# Antibody Fv variants against a nucleotidyltransferase domain protein

The target is a polymerase beta nucleotidyltransferase domain-containing protein from Nitrospiraceae.

Target sequence: MGIARMQTNQVVGQNVLSLVEQKVRELARTILASESYVKIFVFGSQATGRSVTRSDIDLGIDVGHPIAPEDLAAIREALDGLPILQRVDVVDFSSVDETFKAVALQKIKNVYERQAA

Starting Fv, with heavy (HC) and light (LC) chains each numbered sequentially: VH: QVQLQESGPGLVKPSQTLSLTCSFSGFSLTTEGLGVGWIRQPSGKGLEWLAHIFWDDKKRYNPSLKSRLTISKDTSKNQVSLKITSVTAADTAVYFCAHLSQERSYFGYWGQGTLVTVSS VL: DIQMTQSTSSLSASVGDRVTITCRASQSIWNFLNWYQQKPGKAVKLLIYYTNKLQSGVPSRFSGSGSGTDYTLTISSLQQEDFATYFCQQTWNRPWTFGQGTKLEIK

Folding the sequences together gives this model.
């Protein structure tokens, strides 16, 4: 009791990425409900399959414009609530330079997508 | 053996600050994944989560009370403190502290609770 | 906020009975559901976490089940020491919320 098991991508029998994906879909429908365009994806080591146990999860969000600071804070707060030891690092892709985008977008795993009508 | 014990003032006047201390043994907040939370129960009522703090000093508060709550820890003393400002009769309750595991998302061991009465 | 509802506030039973206590969430909580036991004058005790995982030291007559929004705690053969109040709790979304409790009384 209380002593966390190290070295697993699973928590209470759930895959860590699956938990993140479940939460992300909920957040897209609540916090980002007013956005007509939403793309959310995993990038970095988790996307390439080279992750080690307890590697951070890099999550990219693109809504076509900078995300309101209060919405971004709420998204980070909600993901921090997941019962995992890994950090979920949220990146607003409207706020990063083009060199970063070019590298990060070469290998991603899509999590959620909503397109303009 | 994990043990937690709450201490508090017993009686507090309205508008004052309620200060609570949780002293614990059998675990340490130097251990990754562990934390301590505070839960209260007004007489004859249900349980309400108030706040918790983890080994890495991450703090989370119930939004309905966030402006009045401050949680802190002293890892070397195995203590966690909670302050509630501007108390009213609605803050009269038994206050519990409890051991928390982030990976398991539960309160594993609880103290016995301490009654705090807010009365003029 | 996710509301947790225990539709039965009080339940009478006899030693040896099989007892089922239910808990409903206002939205899916993905099995992040715990059960606690509270007796007067004693510390609250965790029984079940993550729907069906038995906490160390808890008798095997306690079990949990459910999914989505509907969850149950079952005591397969009620013992004298099991008369208490039982709370469910969700930990999917903050604020973490509890059901209002089900008091299990001796018949």
């Amino acid at each position: 009791m209380g002593i966390a098991r190290m070295q697993t991508n699973q928590v209470v029998g759930q895959n860590v990425l699956s938990l993140v994906e479940q939460k992300v879909r909920e957040l897209a429908r609540t916090i980002l409900a007013s956005e007509s365009y939403v793309k959310i994806f995993v990038f970095g080591s988790q996307a390439t399959g080279r992750s080690v146990t307890r590697s951070d999860i890099d999550l990219g969000i693109d809504v076509g414009h900078p995300i309101a600071p209060e919405d971004l804070a709420a998204i980070r707060e909600a993901l921090d609530g997941l019962p995992i030891l890994q950090r979920v690092d949220v990146v607003d892709f409207s706020s990063v330079d083009e060199t970063f985008k070019a590298v990060a977008l070469q290998k991603i795993k899509n999590v959620y997508e909503r397109q303009a009508a | 053996q994990v043990q937690l014990q709450e201490s508090g003032p017993g009686l507090v006047k309205p508008s004052q600050t309620l200060s609570l201390t949780c002293s614990f043994s059998g675990f340490s907040l130097t251990t990754e994944g562990l934390g301590v939370g505070w839960i209260r129960q007004p007489s004859g009522k249900g349980l309400e989560w108030l706040a918790h703090i983890f080994w890495d000093d991450k703090k989370r508060y119930n939004p309905s009370l966030k402006s009045r709550l401050t949680i802190s820890k002293d890892t070397s003393k195995n203590q966690v403190s909670l302050k509630i400002t501007s108390v009213t009769a609605a803050d009269t309750a038994v206050y519990f502290c409890a051991h928390l595991s982030q990976e398991r998302s539960y309160f594993g061991y609880w103290g016995q609770g301490t009654l705090v009465t807010v009365s003029s | 906020d996710i509301q947790m509802t225990q539709s039965t506030s009080s339940l009478s039973a006899s030693v040896g009975d099989r007892v089922t206590i239910t808990c409903r969430a206002s939205q899916s909580i993905w099995n992040f559901l715990n059960w606690y036991q509270q007796k007067p004058g004693k510390a609250v005790k965790l029984l079940i976490y993550y729907t069906n995982k038995l906490q160390s030291g808890v008798p095997s007559r306690f079990s949990g089940s459910g999914s989505g929004t509907d969850y149950t705690l079952t005591i397969s053969s009620l013992q004298q020491e099991d008369f208490a109040t039982y709370f469910c709790q969700q930990t999917w979304n903050r604020p973490w919320t509890f059901g209002q409790g089900t008091k299990l009384e001796i018949k």

Every structure and binding outcome here is a computed prediction, and none has been measured.

## 1. HC p.Gln102Lys

HC Gln102, in CDR-H3, hydrogen-bonds to the backbone of Ile84 in a target loop. What happens to binding if HC p.Gln102Lys is introduced?

Result: Predicted binding increases, and this variant becomes the running best. Lysine keeps the bond to target Ile84 and also reaches the backbones of Asp80 and Leu82. Its positive tip probably suits the carbonyl oxygens left exposed where the target's helix gives way to a loop.

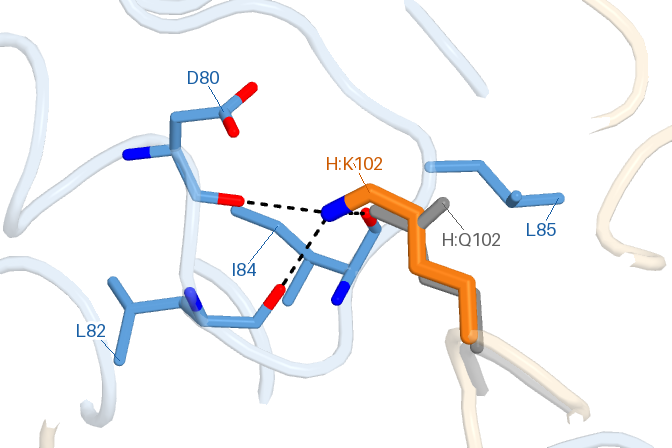
HC p.Gln102Lys, with the old side chain gray, the new one orange, and target Asp80, Leu82, Ile84 and Leu85 blue. In every panel, a dashed line is a polar contact in that particular model; the description keeps to bonds found in a majority of the models.

## 2. LC p.Tyr50Thr

LC Tyr50, in CDR-L2, touches target Val12 and Gln14 in the starting design but has no steady partner in the running best. Is LC p.Tyr50Thr deleterious to binding?

Result: No, it is predicted to be neutral, and the running best stands. Threonine finds no partner either, which suggests the aromatic ring contributes little. Elsewhere, HC Trp55 loses its packing against target Leu85 at no evident cost.

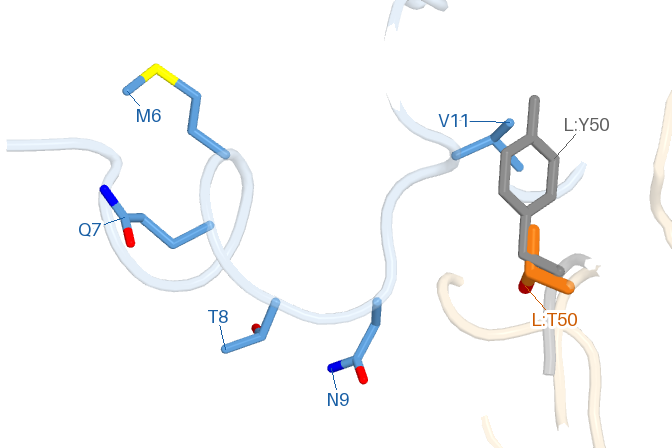
LC p.Tyr50Thr, shown with target Met6, Gln7, Thr8, Asn9 and Val11.

## 3. LC p.Tyr50Leu/p.Arg94Tyr

LC Tyr50 still lacks a lasting contact, while LC Arg94, in CDR-L3, forms salt bridges with target Glu77 and Asp80 and hydrogen-bonds to the Glu77 backbone. Does LC p.Tyr50Leu/p.Arg94Tyr damage the interface?

Result: No, modelled binding likely holds, though neither substitution is kept. LC Leu50 makes no steady contact, LC Tyr94 rests against target Gly81, and the pose shifts. HC Arg60 loses a salt bridge to target Glu77, and HC Lys102 its bond to target Leu82. The new packing may compensate, but the contacts do not clearly explain why these losses are tolerated.

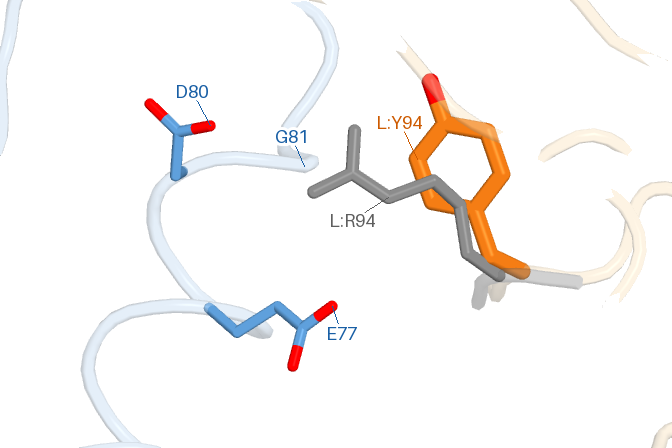
LC p.Arg94Tyr, shown with target Glu77, Asp80 and Gly81.

## 4. HC p.Arg104Tyr

HC Arg104 sits in CDR-H3 without a consistent contact on the target. How does HC p.Arg104Tyr fare compared with the running best?

Result: It fares better in the prediction and is carried forward. The backbone of HC Tyr104 hydrogen-bonds to that of target Pro83, although HC Glu32 and Trp55 stop packing against target Leu85, and LC Trp92 against target Glu26. Since the new bond uses main-chain atoms, tyrosine may help indirectly, by settling CDR-H3 into a suitable shape.

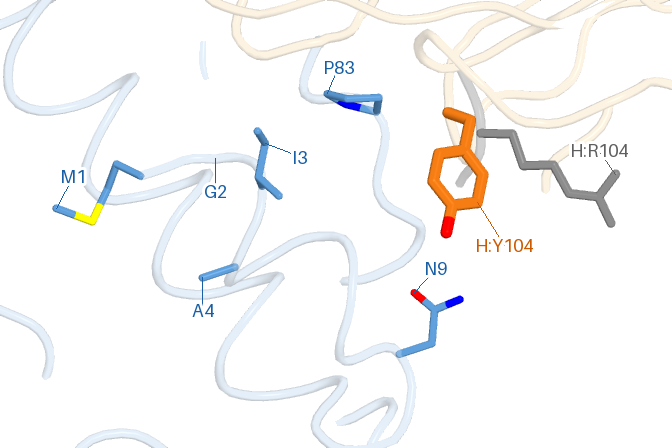
HC p.Arg104Tyr, shown with target Pro83, Asn9 and Met1 through Ala4.

## 5. LC p.Trp92Glu/p.Arg94Asn

In CDR-L3, LC Trp92 lies against target Gln22, Lys23 and Leu82, and hydrogen-bonds to Glu26 and, through its backbone, to Lys23. LC Arg94 bonds to the backbone of target Glu77. Is LC p.Trp92Glu/p.Arg94Asn a favourable change?

Result: No, it is predicted to be highly unfavourable and is dropped. The variant cannot be placed reliably on the target, so its contacts are unknown. Trading a broad ring for a negative charge near target Glu26 is a plausible cause, though neither substitution is tested alone.

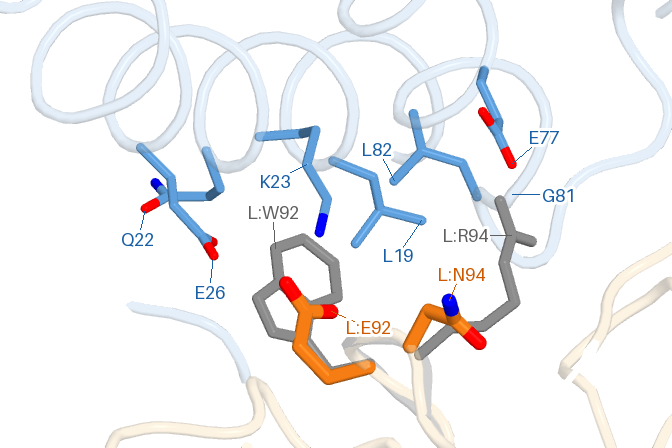
LC p.Trp92Glu/p.Arg94Asn laid onto the earlier design's pose, with target Gln22, Lys23, Glu26, Glu77 and Leu82 among the residues drawn.

## 6. HC p.Glu103Leu

HC Glu103, in CDR-H3, leans on target Leu85. With HC p.Glu103Leu in the binder, would the complex be more or less stable?

Result: It is computed to be about equally stable, so glutamate stays. Leucine meets the same target residue. A more hydrophobic side chain apparently adds little to what glutamate's carbon stem already offers.

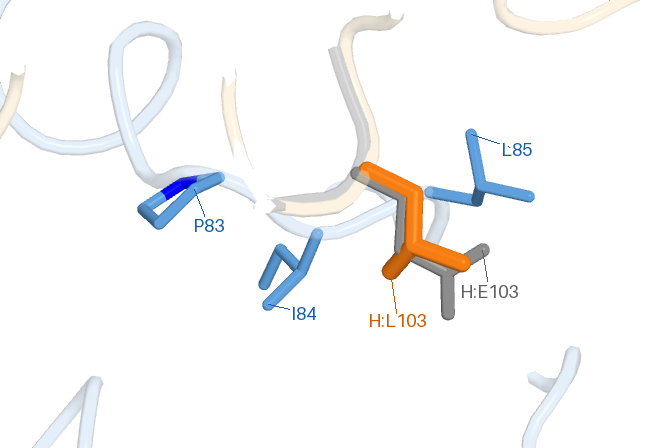
HC p.Glu103Leu, shown with target Pro83, Ile84 and Leu85.

## 7. HC p.Lys102Gln/LC p.Asn31Tyr

HC Lys102 bonds to the backbones of target Asp80, Leu82 and Ile84, whereas LC Asn31, in CDR-L1, has no regular partner. What does HC p.Lys102Gln/LC p.Asn31Tyr do to binding?

Result: Predicted binding decreases sharply, and the running best is unchanged. HC Gln102 retains only the bond to target Ile84, and LC Tyr31 gains no steady contact. The pose shifts, and HC Arg60 no longer packs against target Glu77. Variant 1 points to the loss of lysine as a likely cause, although the tyrosine may add to the harm.

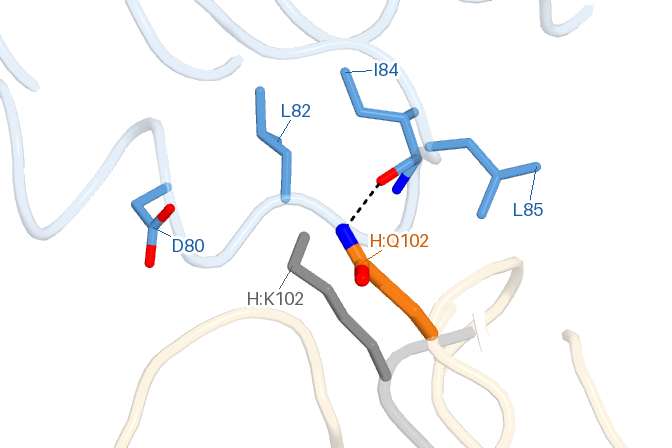
HC p.Lys102Gln, shown with target Asp80, Leu82, Ile84 and Leu85.

## 8. LC p.Phe32Val/p.Arg94Ser

LC Phe32, in CDR-L1, sits against target Leu19 and Pro83, and LC Arg94 bonds to the backbone of target Glu77. Is LC p.Phe32Val/p.Arg94Ser deleterious to binding?

Result: No, it is predicted to be advantageous, and both substitutions join the running best. LC Val32 touches only target Pro83, and LC Ser94 has no lasting contact. Elsewhere, however, HC Arg60 gains a bond to the target Glu77 backbone, HC Ser105 meets target Pro83, and LC Trp92 reaches target Leu19. Smaller side chains may let their neighbours settle closer, but the credit cannot be divided between the substitutions.

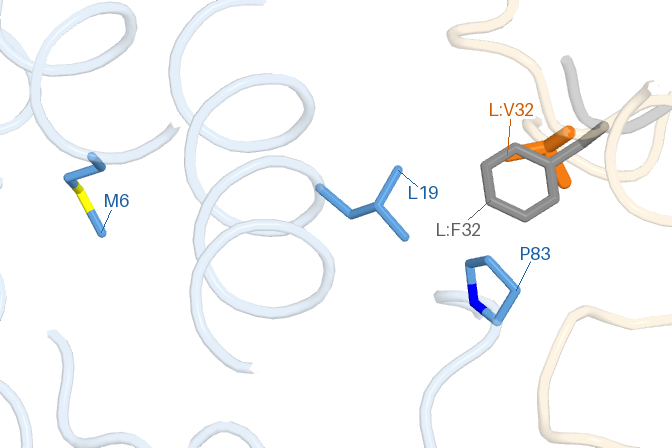
LC p.Phe32Val, shown with target Met6, Leu19 and Pro83.

## 9. HC p.Lys102Ser

HC Lys102 still bonds to the target backbone at Asp80, Leu82 and Ile84. Does HC p.Lys102Ser damage the interface?

Result: Yes, modelled binding likely suffers, and lysine stays. Serine makes only a backbone-to-backbone bond with target Ile84. Its short, neutral side chain presumably cannot span the carbonyls that lysine reaches.

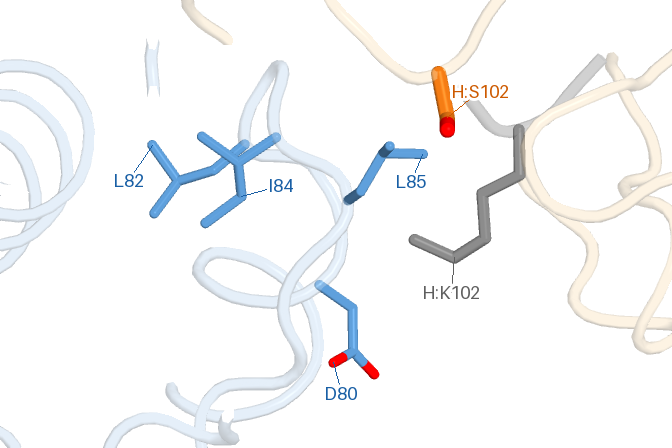
HC p.Lys102Ser, shown with target Asp80, Leu82, Ile84 and Leu85.

## 10. HC p.Lys58Gln/p.Lys102Asp

HC Lys58, in CDR-H2, forms a salt bridge with target Asp80, while HC Lys102 bonds to the backbone there and in the adjoining loop. How does HC p.Lys58Gln/p.Lys102Asp compare with the running best?

Result: It fares far worse in the prediction and is set aside. No trustworthy pose emerges. Removing both positive charges and putting a carboxylate near target Asp80 probably turns attraction into repulsion, though each substitution's share is unknown.

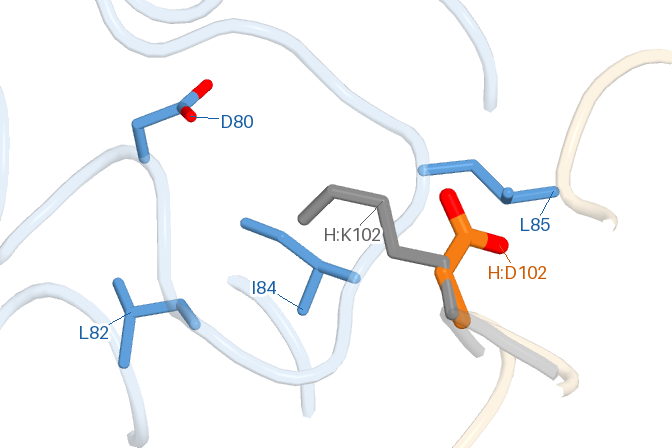
HC p.Lys102Asp laid onto the earlier design's pose, with target Asp80, Leu82, Ile84 and Leu85.

## 11. LC p.Trp30Phe

LC Trp30, in CDR-L1, rests on Gln22 in a target helix. Is LC p.Trp30Phe a favourable change?

Result: It is predicted to be neither favourable nor harmful, so tryptophan remains. Phenylalanine also covers target Gln22, suggesting that a smaller aromatic ring is enough here.

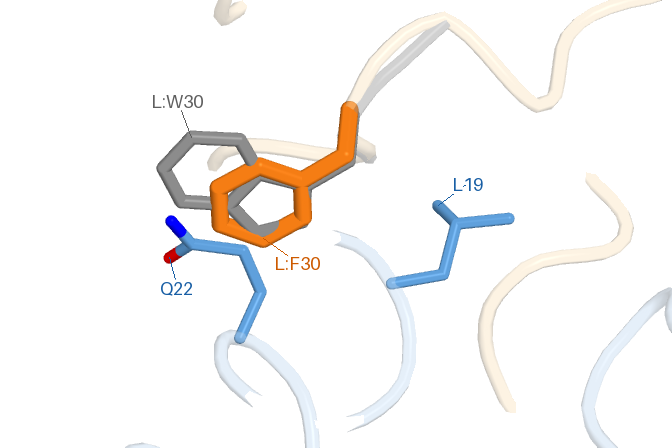
LC p.Trp30Phe, shown with target Leu19 and Gln22.

## 12. LC p.Val32Glu

LC Val32 makes a nonpolar contact with target Pro83. Would LC p.Val32Glu leave the complex more or less stable?

Result: It is computed to be less stable, and valine is retained. Glutamate still touches target Pro83, but LC Trp92 loses contact with target Leu19. A carboxylate is costly to strip of water and probably fits this hydrophobic patch poorly.

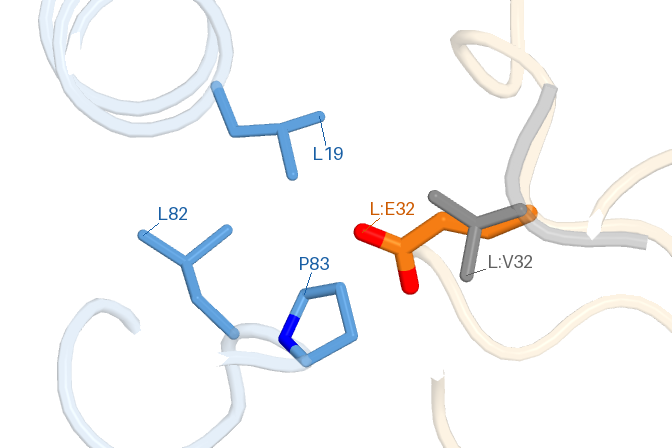
LC p.Val32Glu, shown with target Leu19, Leu82 and Pro83.

## 13. HC p.Glu32Met/LC p.Tyr50Asn

HC Glu32, in CDR-H1, forms a salt bridge with Arg54 in a target loop, and LC Tyr50 now just grazes target Asn15 and Leu19. What happens to binding with HC p.Glu32Met/LC p.Tyr50Asn?

Result: Predicted binding stays about level, and the pair is not adopted. HC Met32 lies against target Arg54, LC Asn50 has no steady partner, and HC Lys102 gains packing with target Leu85. The added packing may offset the lost salt bridge, or that bridge may matter little.

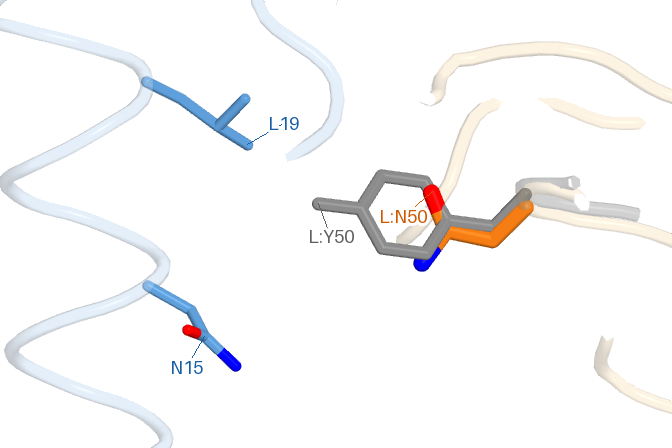
LC p.Tyr50Asn, shown with target Asn15 and Leu19.

## 14. HC p.Lys102Phe/LC p.Trp30Phe

HC Lys102 donates hydrogen bonds to the backbones of target Asp80, Leu82 and Ile84, and LC Trp30 covers target Gln22. Is HC p.Lys102Phe/LC p.Trp30Phe deleterious to binding?

Result: Yes, it is predicted to be strongly deleterious and is not kept. HC Phe102 presses against target Ile84 without the hydrogen bonds, HC Ser105 loses target Pro83, and LC Phe30 stays on target Gln22. Because the LC substitution is neutral alone in variant 11, the damage probably comes from replacing lysine with a ring that cannot donate those bonds.

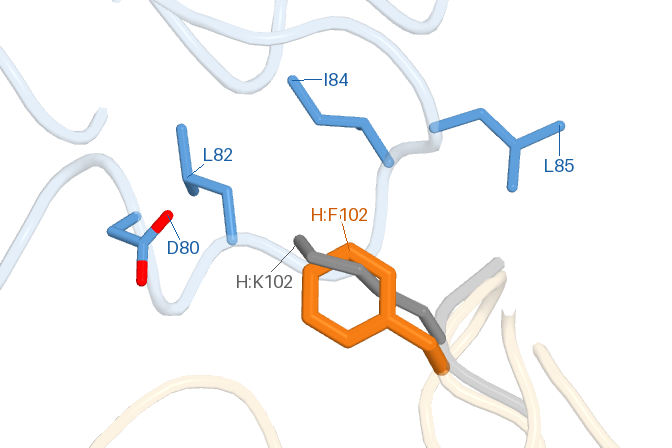
HC p.Lys102Phe, shown with target Asp80, Leu82, Ile84 and Leu85.

## The overall best design

Variant 8 is the overall best, carrying HC p.Gln102Lys/p.Arg104Tyr and LC p.Phe32Val/p.Arg94Ser. It is predicted to bind far better than the starting design, and its interface is modelled with confidence.

Its sequence: VH: QVQLQESGPGLVKPSQTLSLTCSFSGFSLTTEGLGVGWIRQPSGKGLEWLAHIFWDDKKRYNPSLKSRLTISKDTSKNQVSLKITSVTAADTAVYFCAHLSKEYSYFGYWGQGTLVTVSS VL: DIQMTQSTSSLSASVGDRVTITCRASQSIWNVLNWYQQKPGKAVKLLIYYTNKLQSGVPSRFSGSGSGTDYTLTISSLQQEDFATYFCQQTWNSPWTFGQGTKLEIK

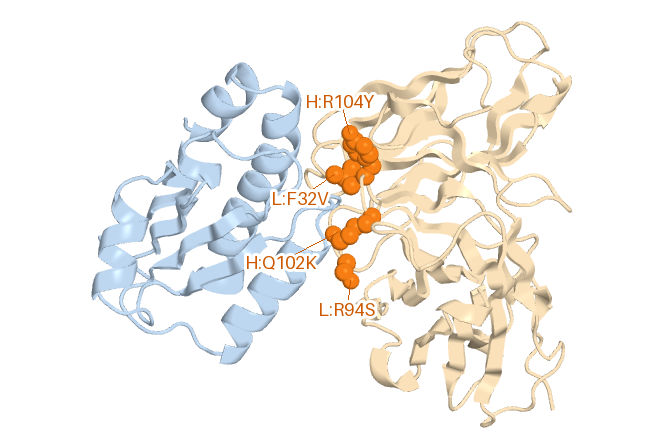
The whole final complex, with the target pale blue, the binder pale orange, and side chains that differ from the start as orange spheres.

## What this target wants from a binder

Above all, the predictions favour lysine at HC 102, whose long, positive side chain reaches the backbone of target Asp80, Leu82 and Ile84. Designs with glutamine, serine, aspartate or phenylalanine there all rank lower. Tyrosine is preferred to arginine at HC 104, beside target Pro83, while basic HC Lys58 and Arg60 engage target Asp80 and Glu77.

On the light chain, the favoured design sets the large ring of Trp92 against target Leu19, Gln22, Lys23 and Leu82, with polar LC Asn93 bonding to target Lys23 and Glu26. Small, nonpolar LC Val32 and small LC Ser94 are favoured as a pair, and either tryptophan or phenylalanine serves at LC 30. HC 32, HC 103 and LC 50 tolerate the substitutions tried without gaining from them.

The predictions argue against giving up HC Lys102, against a negative charge at LC 32 and, on the evidence of a paired substitution only, against replacing LC Trp92 with an acidic residue.